# Mutations in an antibody Fv designed against a DUF5340 protein

The target was a DUF5340 domain-containing protein from Cyanobacteriota.

Target sequence (residues cited without a prefix): MEPLPLPSHIHYELLLQLLERQTLFAANQNPVLRDQVQQLIATLRKAFAQQKQLEATCQQTYVSFEHRWSLNSGRPEKAPDFLATQTKPNEES

Starting Fv (heavy chain H: and light chain L:, each numbered sequentially): VH: QVQLQQSGAELAKPGASVNLSCKASGYTFTDSFMHWVKQRPGQGLEWIGYIFVSISFASYNQQFKDKATLTADKSSSTAYMQLSRLTYEDSSVYYCARANVFSEDDTLPLDVWGTGTTVTVSS VL: DVLMTQIPLSLPVSLGDQASISCRSSQNLKSFDGDNDLEWYLQKPGQSPKLLIYKASTRASGVPDRFSGSGSGTDFTLKISRVEAEDLGVYYCFQNLYIPGTFGSGTKLEIK

This is the structural model for those sequences.
Amino acid sequence: MEPLPLPSHIHYELLLQLLERQTLFAANQNPVLRDQVQQLIATLRKAFAQQKQLEATCQQTYVSFEHRWSLNSGRPEKAPDFLATQTKPNEES
Amino acid sequence: QVQLQQSGAELAKPGASVNLSCKASGYTFTDSFMHWVKQRPGQGLEWIGYIFVSISFASYNQQFKDKATLTADKSSSTAYMQLSRLTYEDSSVYYCARANVFSEDDTLPLDVWGTGTTVTVSS
Amino acid sequence: DVLMTQIPLSLPVSLGDQASISCRSSQNLKSFDGDNDLEWYLQKPGQSPKLLIYKASTRASGVPDRFSGSGSGTDFTLKISRVEAEDLGVYYCFQNLYIPGTFGSGTKLEIK
Repeated sequence: MEPLPLPSHIHYELLLQLLERQTLFAANQNPVLRDQVQQLIATLRKAFAQQKQLEATCQQTYVSFEHRWSLNSGRPEKAPDFLATQTKPNEES
Repeated sequence: QVQLQQSGAELAKPGASVNLSCKASGYTFTDSFMHWVKQRPGQGLEWIGYIFVSISFASYNQQFKDKATLTADKSSSTAYMQLSRLTYEDSSVYYCARANVFSEDDTLPLDVWGTGTTVTVSS
Repeated sequence: DVLMTQIPLSLPVSLGDQASISCRSSQNLKSFDGDNDLEWYLQKPGQSPKLLIYKASTRASGVPDRFSGSGSGTDFTLKISRVEAEDLGVYYCFQNLYIPGTFGSGTKLEIK
């Protein structure tokens, strides 16, 4: 059985960093856009929580999963520092 | 037995810095957002910010951006808040509070609070 | 910033009375997923705050069923059907849909 492929946790970090540290301030003078950016940030926090719940379900039901950086798994890594180690496709611990 | 154990009372002089700790036990520390909240004596609650523990990403209330620095040490399951350039207005009780990603609903409420750390700034 | 307005600021009661606390937000707290992102906390004297209600109407684990939350959008209510001595303290509403998260000013529930 192939592991269930999931986004890396760093994907959520990169999106939240951009939105909270740059996009929100760039939208500050437009209340409608600012509110929409705030909603997007909140939605991403909830989406991360849902992925952690999915990962826990996998562990409880003995379904392996792996974090993938991209759909093109052969590409060189460009992830920020302290990235969790990505498992190779078709490898299971 | 989810617990958040906060460090003891701090007495500091104006202009100094203090480092407050919040040690988590009874759950997986990286499965949480850790929030920090200020309460001045006899007053209400002010939200300082949170740290997204699994990736060490912090989000701040703009009022506290230049006052507070949030960090987490995954190896010791401890969240930290450093308060810098202390003034008398920083004298307060400071709480940590977790939002657990494994709640049945994923709305991330502050379901466990620490006991608070009193910071007193005096000459 | 979202302003959270609580009324009343002080609510004197006799034990066994029904109590009702209002919270109004300056912005709609309905998130994209349809939930009302509004929470209620109780801070008993000398204690840390404790979660009572989340999603406006869902009781947290271990919270007695005499506590109920209702409302949507900008208007929310916390009710206590029969006040007991352990219910005394300060009640806060809280939102964290919009950064910065904001608390209401608090409602002190106290004996007449």

All structures and mutational effects described here came from computation, and none was measured in the laboratory.

## 1. L:D37T

L:D37T, in CDR-L1, was predicted to leave binding essentially unchanged. The aspartate had formed a salt bridge with target K46, whereas threonine made no stable contact. Nearby L:D35 took up a salt bridge with the same lysine, which probably compensated for the missing charge. The starting design remained the template.

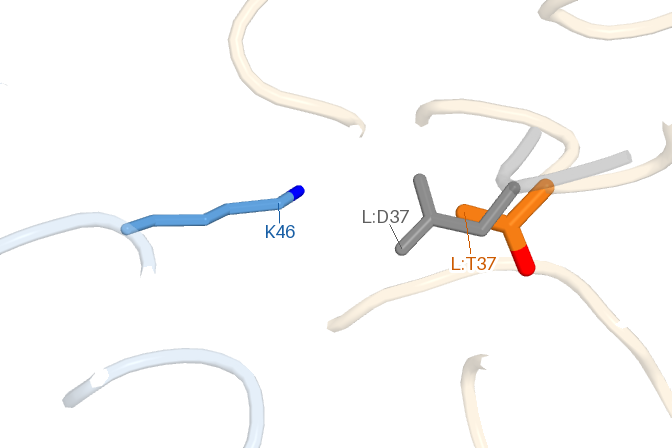
L:D37T beside target K46, with the old side chain in gray, the new one in orange and target residues in blue. The close-ups each come from a single predicted structure, whose polar contacts are dashed; the description keeps to bonds found in a majority of the models.

## 2. H:D31Y+L:S31T

H:D31Y+L:S31T produced a large predicted loss, and the complex could not be modelled reliably. In the template, H:D31 in CDR-H1 formed a salt bridge with K52, and L:S31 in CDR-L1 hydrogen-bonded to K46. Tyrosine cannot replace the negative charge, and threonine adds a methyl group beside the hydroxyl. Either mutation could have been responsible, and both were discarded.

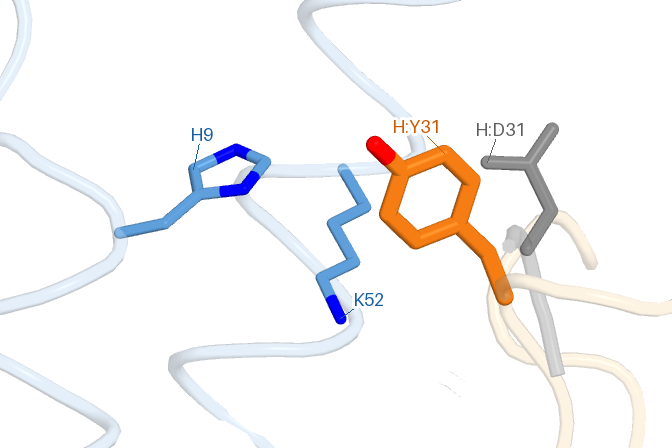
H:D31Y with target H9 and K52.

## 3. H:F52W

H:F52W, in CDR-H2, had no appreciable effect on predicted binding. Phenylalanine had rested against L16 and F48, and tryptophan kept both contacts while also reaching R45. This hydrophobic patch apparently accommodated a larger ring without rewarding it. The template was unchanged.

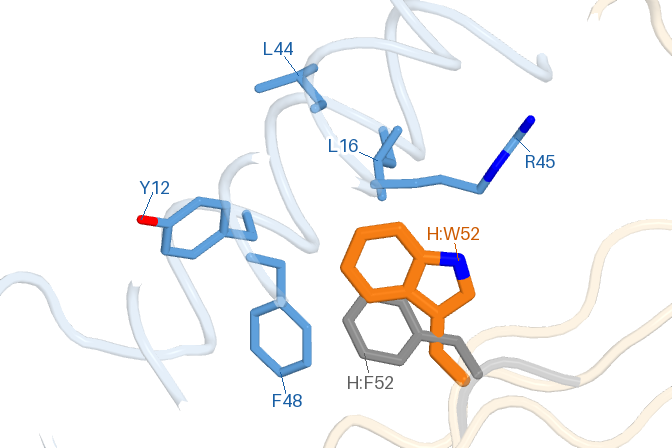
H:F52W among target Y12, L16, L44, R45 and F48.

## 4. H:S54D+L:N96D

H:S54D+L:N96D was predicted to improve binding. In CDR-H2, H:S54 had only lain against F48. The aspartate preserved that contact, hydrogen-bonded to target H9, and both packed against K52 and formed a salt bridge with it. In CDR-L3, L:D96 kept the backbone hydrogen bond that asparagine had made to R45. Elsewhere, H:I55 gained contact with F48 and H:F52 lost contact with L16.

The new polar bonds made H:D54 the more visible contributor, but a negative charge near R45 may also have helped, and neither mutation was tested alone. This design became the template.

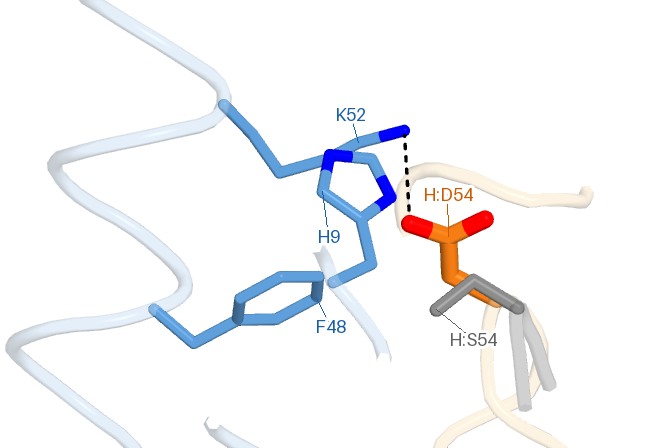
H:S54D with target H9, F48 and K52.

## 5. H:F52M

A predicted gain followed from H:F52M. In the template, phenylalanine touched only F48, whereas methionine reached both F48 and L16. H:F33 also came into contact with F48, while H:D54 lost its packing against K52 but kept the salt bridge. Since tryptophan had touched both hydrophobic residues without benefit in the starting design, the advantage may have lain in how a flexible chain fitted between its neighbours. The mutation was carried into the new template.

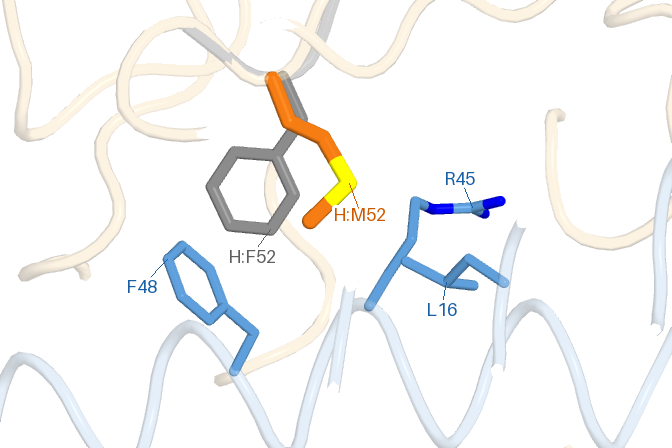
H:F52M with target L16, R45 and F48.

## 6. H:F33Y+L:S31E

H:F33Y+L:S31E was predicted to impair binding. In CDR-H1, tyrosine retained the packing of H:F33 against R45 and F48 and added hydrogen bonds to the backbone of R45 and A49. Glutamate replaced the hydrogen bond between L:S31 and K46 with a salt bridge, and the H:T30 backbone gained a hydrogen bond to K52.

However, H:D106 lost its hydrogen bond to Q50, and the backbones of L:K30 and L:F32 lost theirs to Q39. Accommodating the larger side chains may have cost more in the surrounding loops than the new bonds returned. Neither mutation was kept.

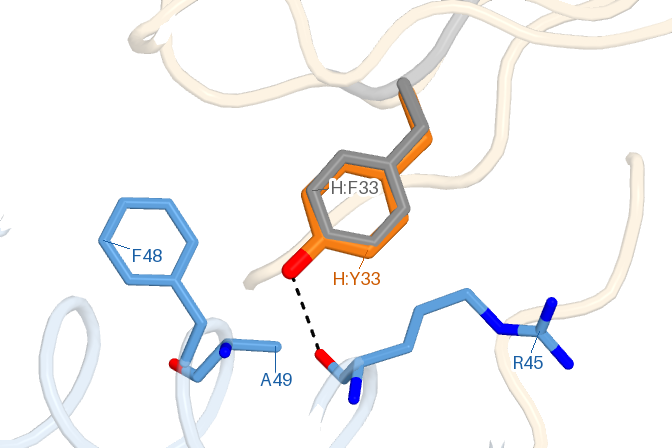
H:F33Y with target R45, F48 and A49.

## 7. H:F57L+L:S31E

H:F57L+L:S31E was predicted to diminish binding sharply and yielded no dependable binding mode. H:F57 in CDR-H2 had spread across L16, Q17, E20 and R21, a stretch of helix that the smaller leucine would probably cover less well. L:S31 had hydrogen-bonded to K46. Because L:S31E had still allowed a modelled complex in design 6, loss of the ring was a plausible cause, although H:F57L was not examined separately. The template was retained.

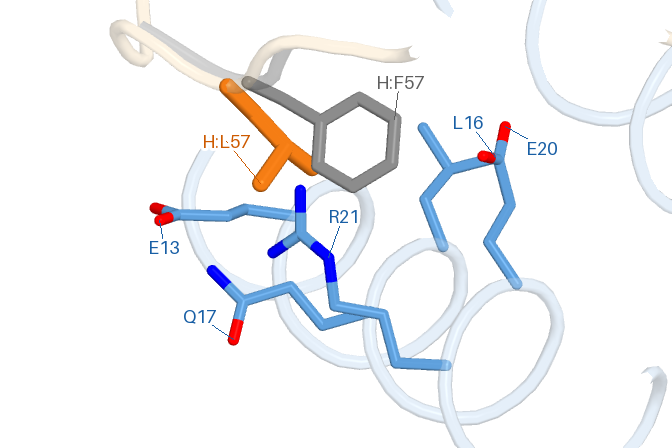
H:F57L laid onto the template's pose, with target E13, L16, Q17, E20 and R21.

## 8. L:F32N

Predicted binding was about the same with L:F32N. Both phenylalanine and asparagine lay against Q39 and hydrogen-bonded to it through the backbone. This CDR-L1 position therefore seemed to depend more on main-chain placement than on an aromatic side chain. The mutation was not adopted.

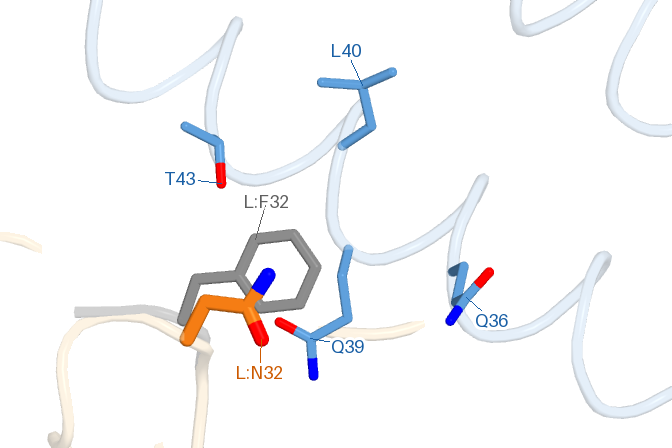
L:F32N near target Q36, Q39, L40 and T43.

## 9. L:F32N+L:I99L

L:F32N+L:I99L gave neither a predicted gain nor a loss. L:N32 again reproduced the contacts of phenylalanine with Q39. In CDR-L3, leucine preserved the backbone hydrogen bond from L:I99 to Q38, as expected for an exchange between similar side chains at a main-chain contact. The template stayed as it was.

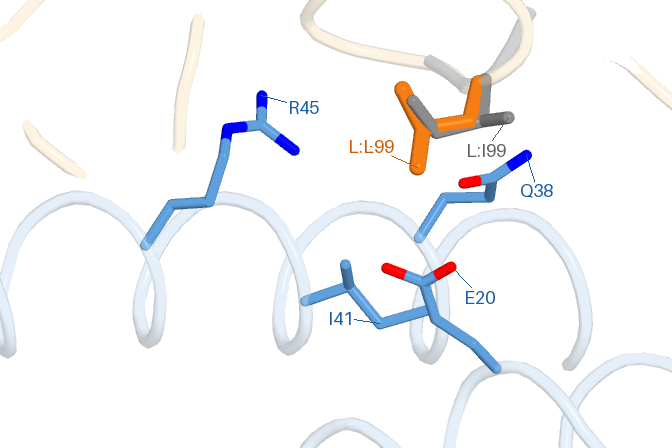
L:I99L near target E20, Q38, I41 and R45.

## 10. H:V101F

H:V101F, in CDR-H3, was neutral for predicted binding. Phenylalanine kept the packing of valine against A49 and K52, along with the backbone hydrogen bond to Q53, and extended to F48. H:L108 also gained contact with A49. At the same time, H:D54 lost its hydrogen bond to target H9 and H:F102 no longer touched K52, so the gains and losses may have cancelled. Valine was retained.

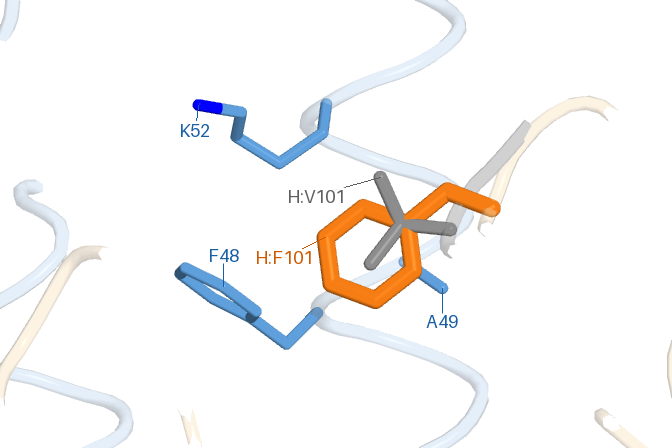
H:V101F with target F48, A49 and K52.

## 11. L:L97D

L:L97D led to a predicted loss. The CDR-L3 leucine had rested on Q39, but the Fv shifted on the target and the aspartate instead formed a salt bridge and a backbone hydrogen bond with K52, several helical turns away. The backbone bonds from L:K30 and L:F32 to Q39 disappeared, as did the salt bridge between L:D33 and K46. The new charge appeared to favor a different placement at the expense of the CDR-L1 contacts, and it was not kept.

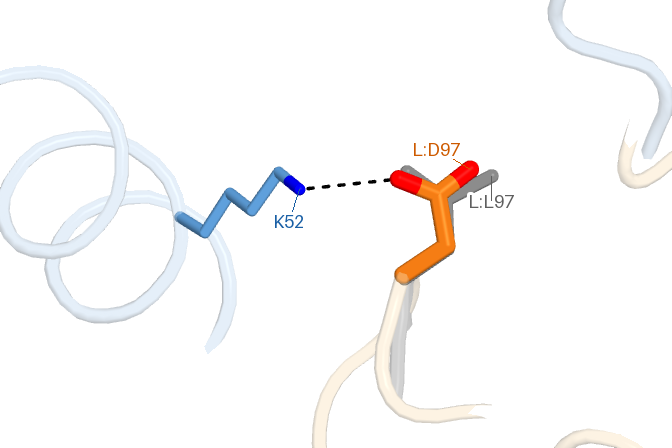
L:L97D with target K52, the old binder laid onto the new pose.

## 12. H:D54Y+H:I55R

H:D54Y+H:I55R was predicted to diminish binding. Tyrosine merely packed against target H9, giving up the aspartate's hydrogen bond to that residue, its contact with F48 and its salt bridge with K52. Arginine touched I10 and E13, where isoleucine had touched H9, E13 and F48, and it formed no salt bridge with E13. A hydrogen bond from H:Y50 and packing by L:I99, both involving E20, were gained elsewhere.

The loss was consistent with a useful role for the acid at H:54, although the arginine may have contributed. The template was unchanged.

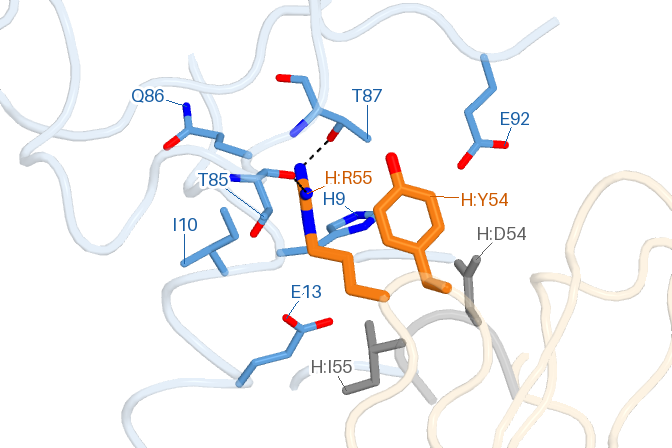
H:D54Y+H:I55R with target H9, I10 and E13, along with T85, Q86, T87 and E92.

## 13. H:F33V+H:L108R

A large predicted loss accompanied H:F33V+H:L108R, for which no credible complex was obtained. H:F33 had packed against R45 and F48, and H:L108 in CDR-H3 against R45 and K46. Valine would offer much less surface, while arginine would bring a positive charge up to two basic target residues. Both effects could be unfavorable, but they were not separated. Neither mutation was carried forward.

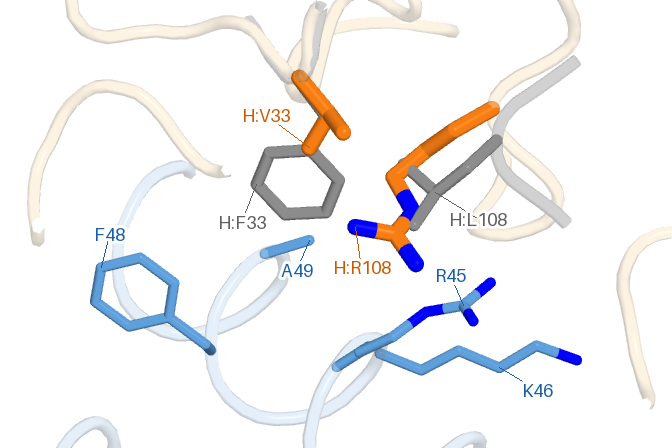
H:F33V+H:L108R with target R45, K46, F48 and A49.

## 14. H:A58T

H:A58T, in CDR-H2, left predicted binding much as it was. Threonine kept the alanine's backbone hydrogen bond to R21 and added another through its hydroxyl, while H:L108 gained contact with A49. The extra bond brought no clear benefit, perhaps because it only replaced bonds to water. The template was retained.

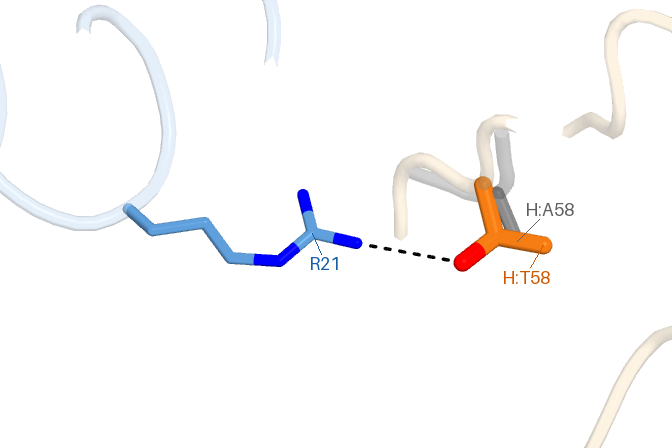
H:A58T with target R21.

## 15. H:I55V+H:A58T

H:I55V+H:A58T was predicted to boost binding. Valine kept the isoleucine's contacts with target H9 and E13 and exchanged F48 for I10. H:T58 again bonded to R21 through both backbone and side chain. Around them, H:D54 gained packing against H9 and K52, and H:F57 reached E13.

As H:A58T alone had been neutral on this template, the gain probably required H:I55V, either by itself or together with the threonine. The shorter side chain may have let CDR-H2 settle closer to the helix. Both mutations were adopted.

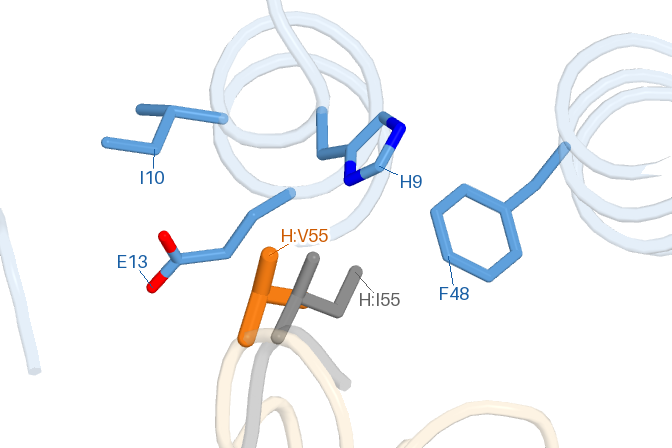
H:I55V with target H9, I10, E13 and F48.

## The resulting design and the target's preferences

Design 15 was the best overall, combining H:F52M+H:S54D+H:I55V+H:A58T+L:N96D. It showed a large predicted gain over the starting Fv, and its interface was modelled with confidence.

Final Fv: VH: QVQLQQSGAELAKPGASVNLSCKASGYTFTDSFMHWVKQRPGQGLEWIGYIMVDVSFTSYNQQFKDKATLTADKSSSTAYMQLSRLTYEDSSVYYCARANVFSEDDTLPLDVWGTGTTVTVSS VL: DVLMTQIPLSLPVSLGDQASISCRSSQNLKSFDGDNDLEWYLQKPGQSPKLLIYKASTRASGVPDRFSGSGSGTDFTLKISRVEAEDLGVYYCFQDLYIPGTFGSGTKLEIK

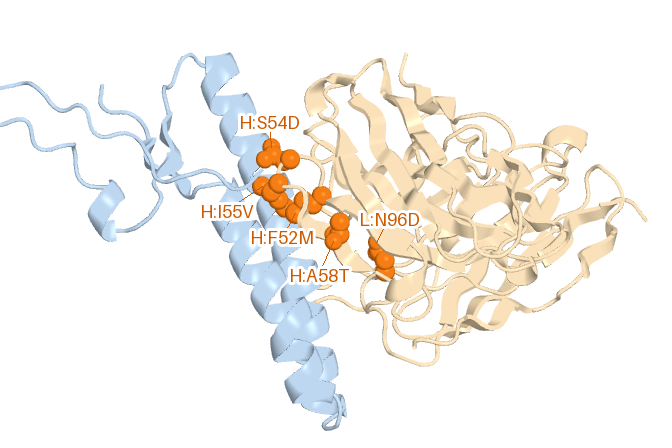
The whole final complex, with the target in pale blue, the binder in pale orange and side chains that differ from the start as orange spheres.

The predictions favored a closely fitted CDR-H2 against the helical surfaces around target H9–R21 and F48–K52. This meant a flexible hydrophobic residue at H:52 for L16 and F48, an aspartate at H:54 for H9 and K52, and a small branched residue at H:55. The best design also kept aromatic rings at H:33 and H:57 and leucine at H:108, although these were only ever replaced alongside other mutations.

Acidic residues met the target's lysines, with H:D31 and H:D54 at K52 and L:D33 at K46, supported there by the small hydroxyl side chain of L:S31. CDR-H3 covered F48–A56, mainly through the hydrophobic H:V101 and H:F102. The light chain held Q38 and Q39 largely through backbone hydrogen bonds, which tolerated the substitutions tried at L:32 and L:99.

The predictions did not reward extra bulk at H:52 or H:101, and they disfavored an acid at L:97. They also disfavored combinations that removed an acid facing K52, shrank the rings at H:33 or H:57, or placed a positive charge beside R45 and K46. Both designs that gained a salt bridge while losing the CDR-L1 backbone bonds to Q39 were predicted to impair binding, so preserving that network appeared more valuable than adding another charge pair.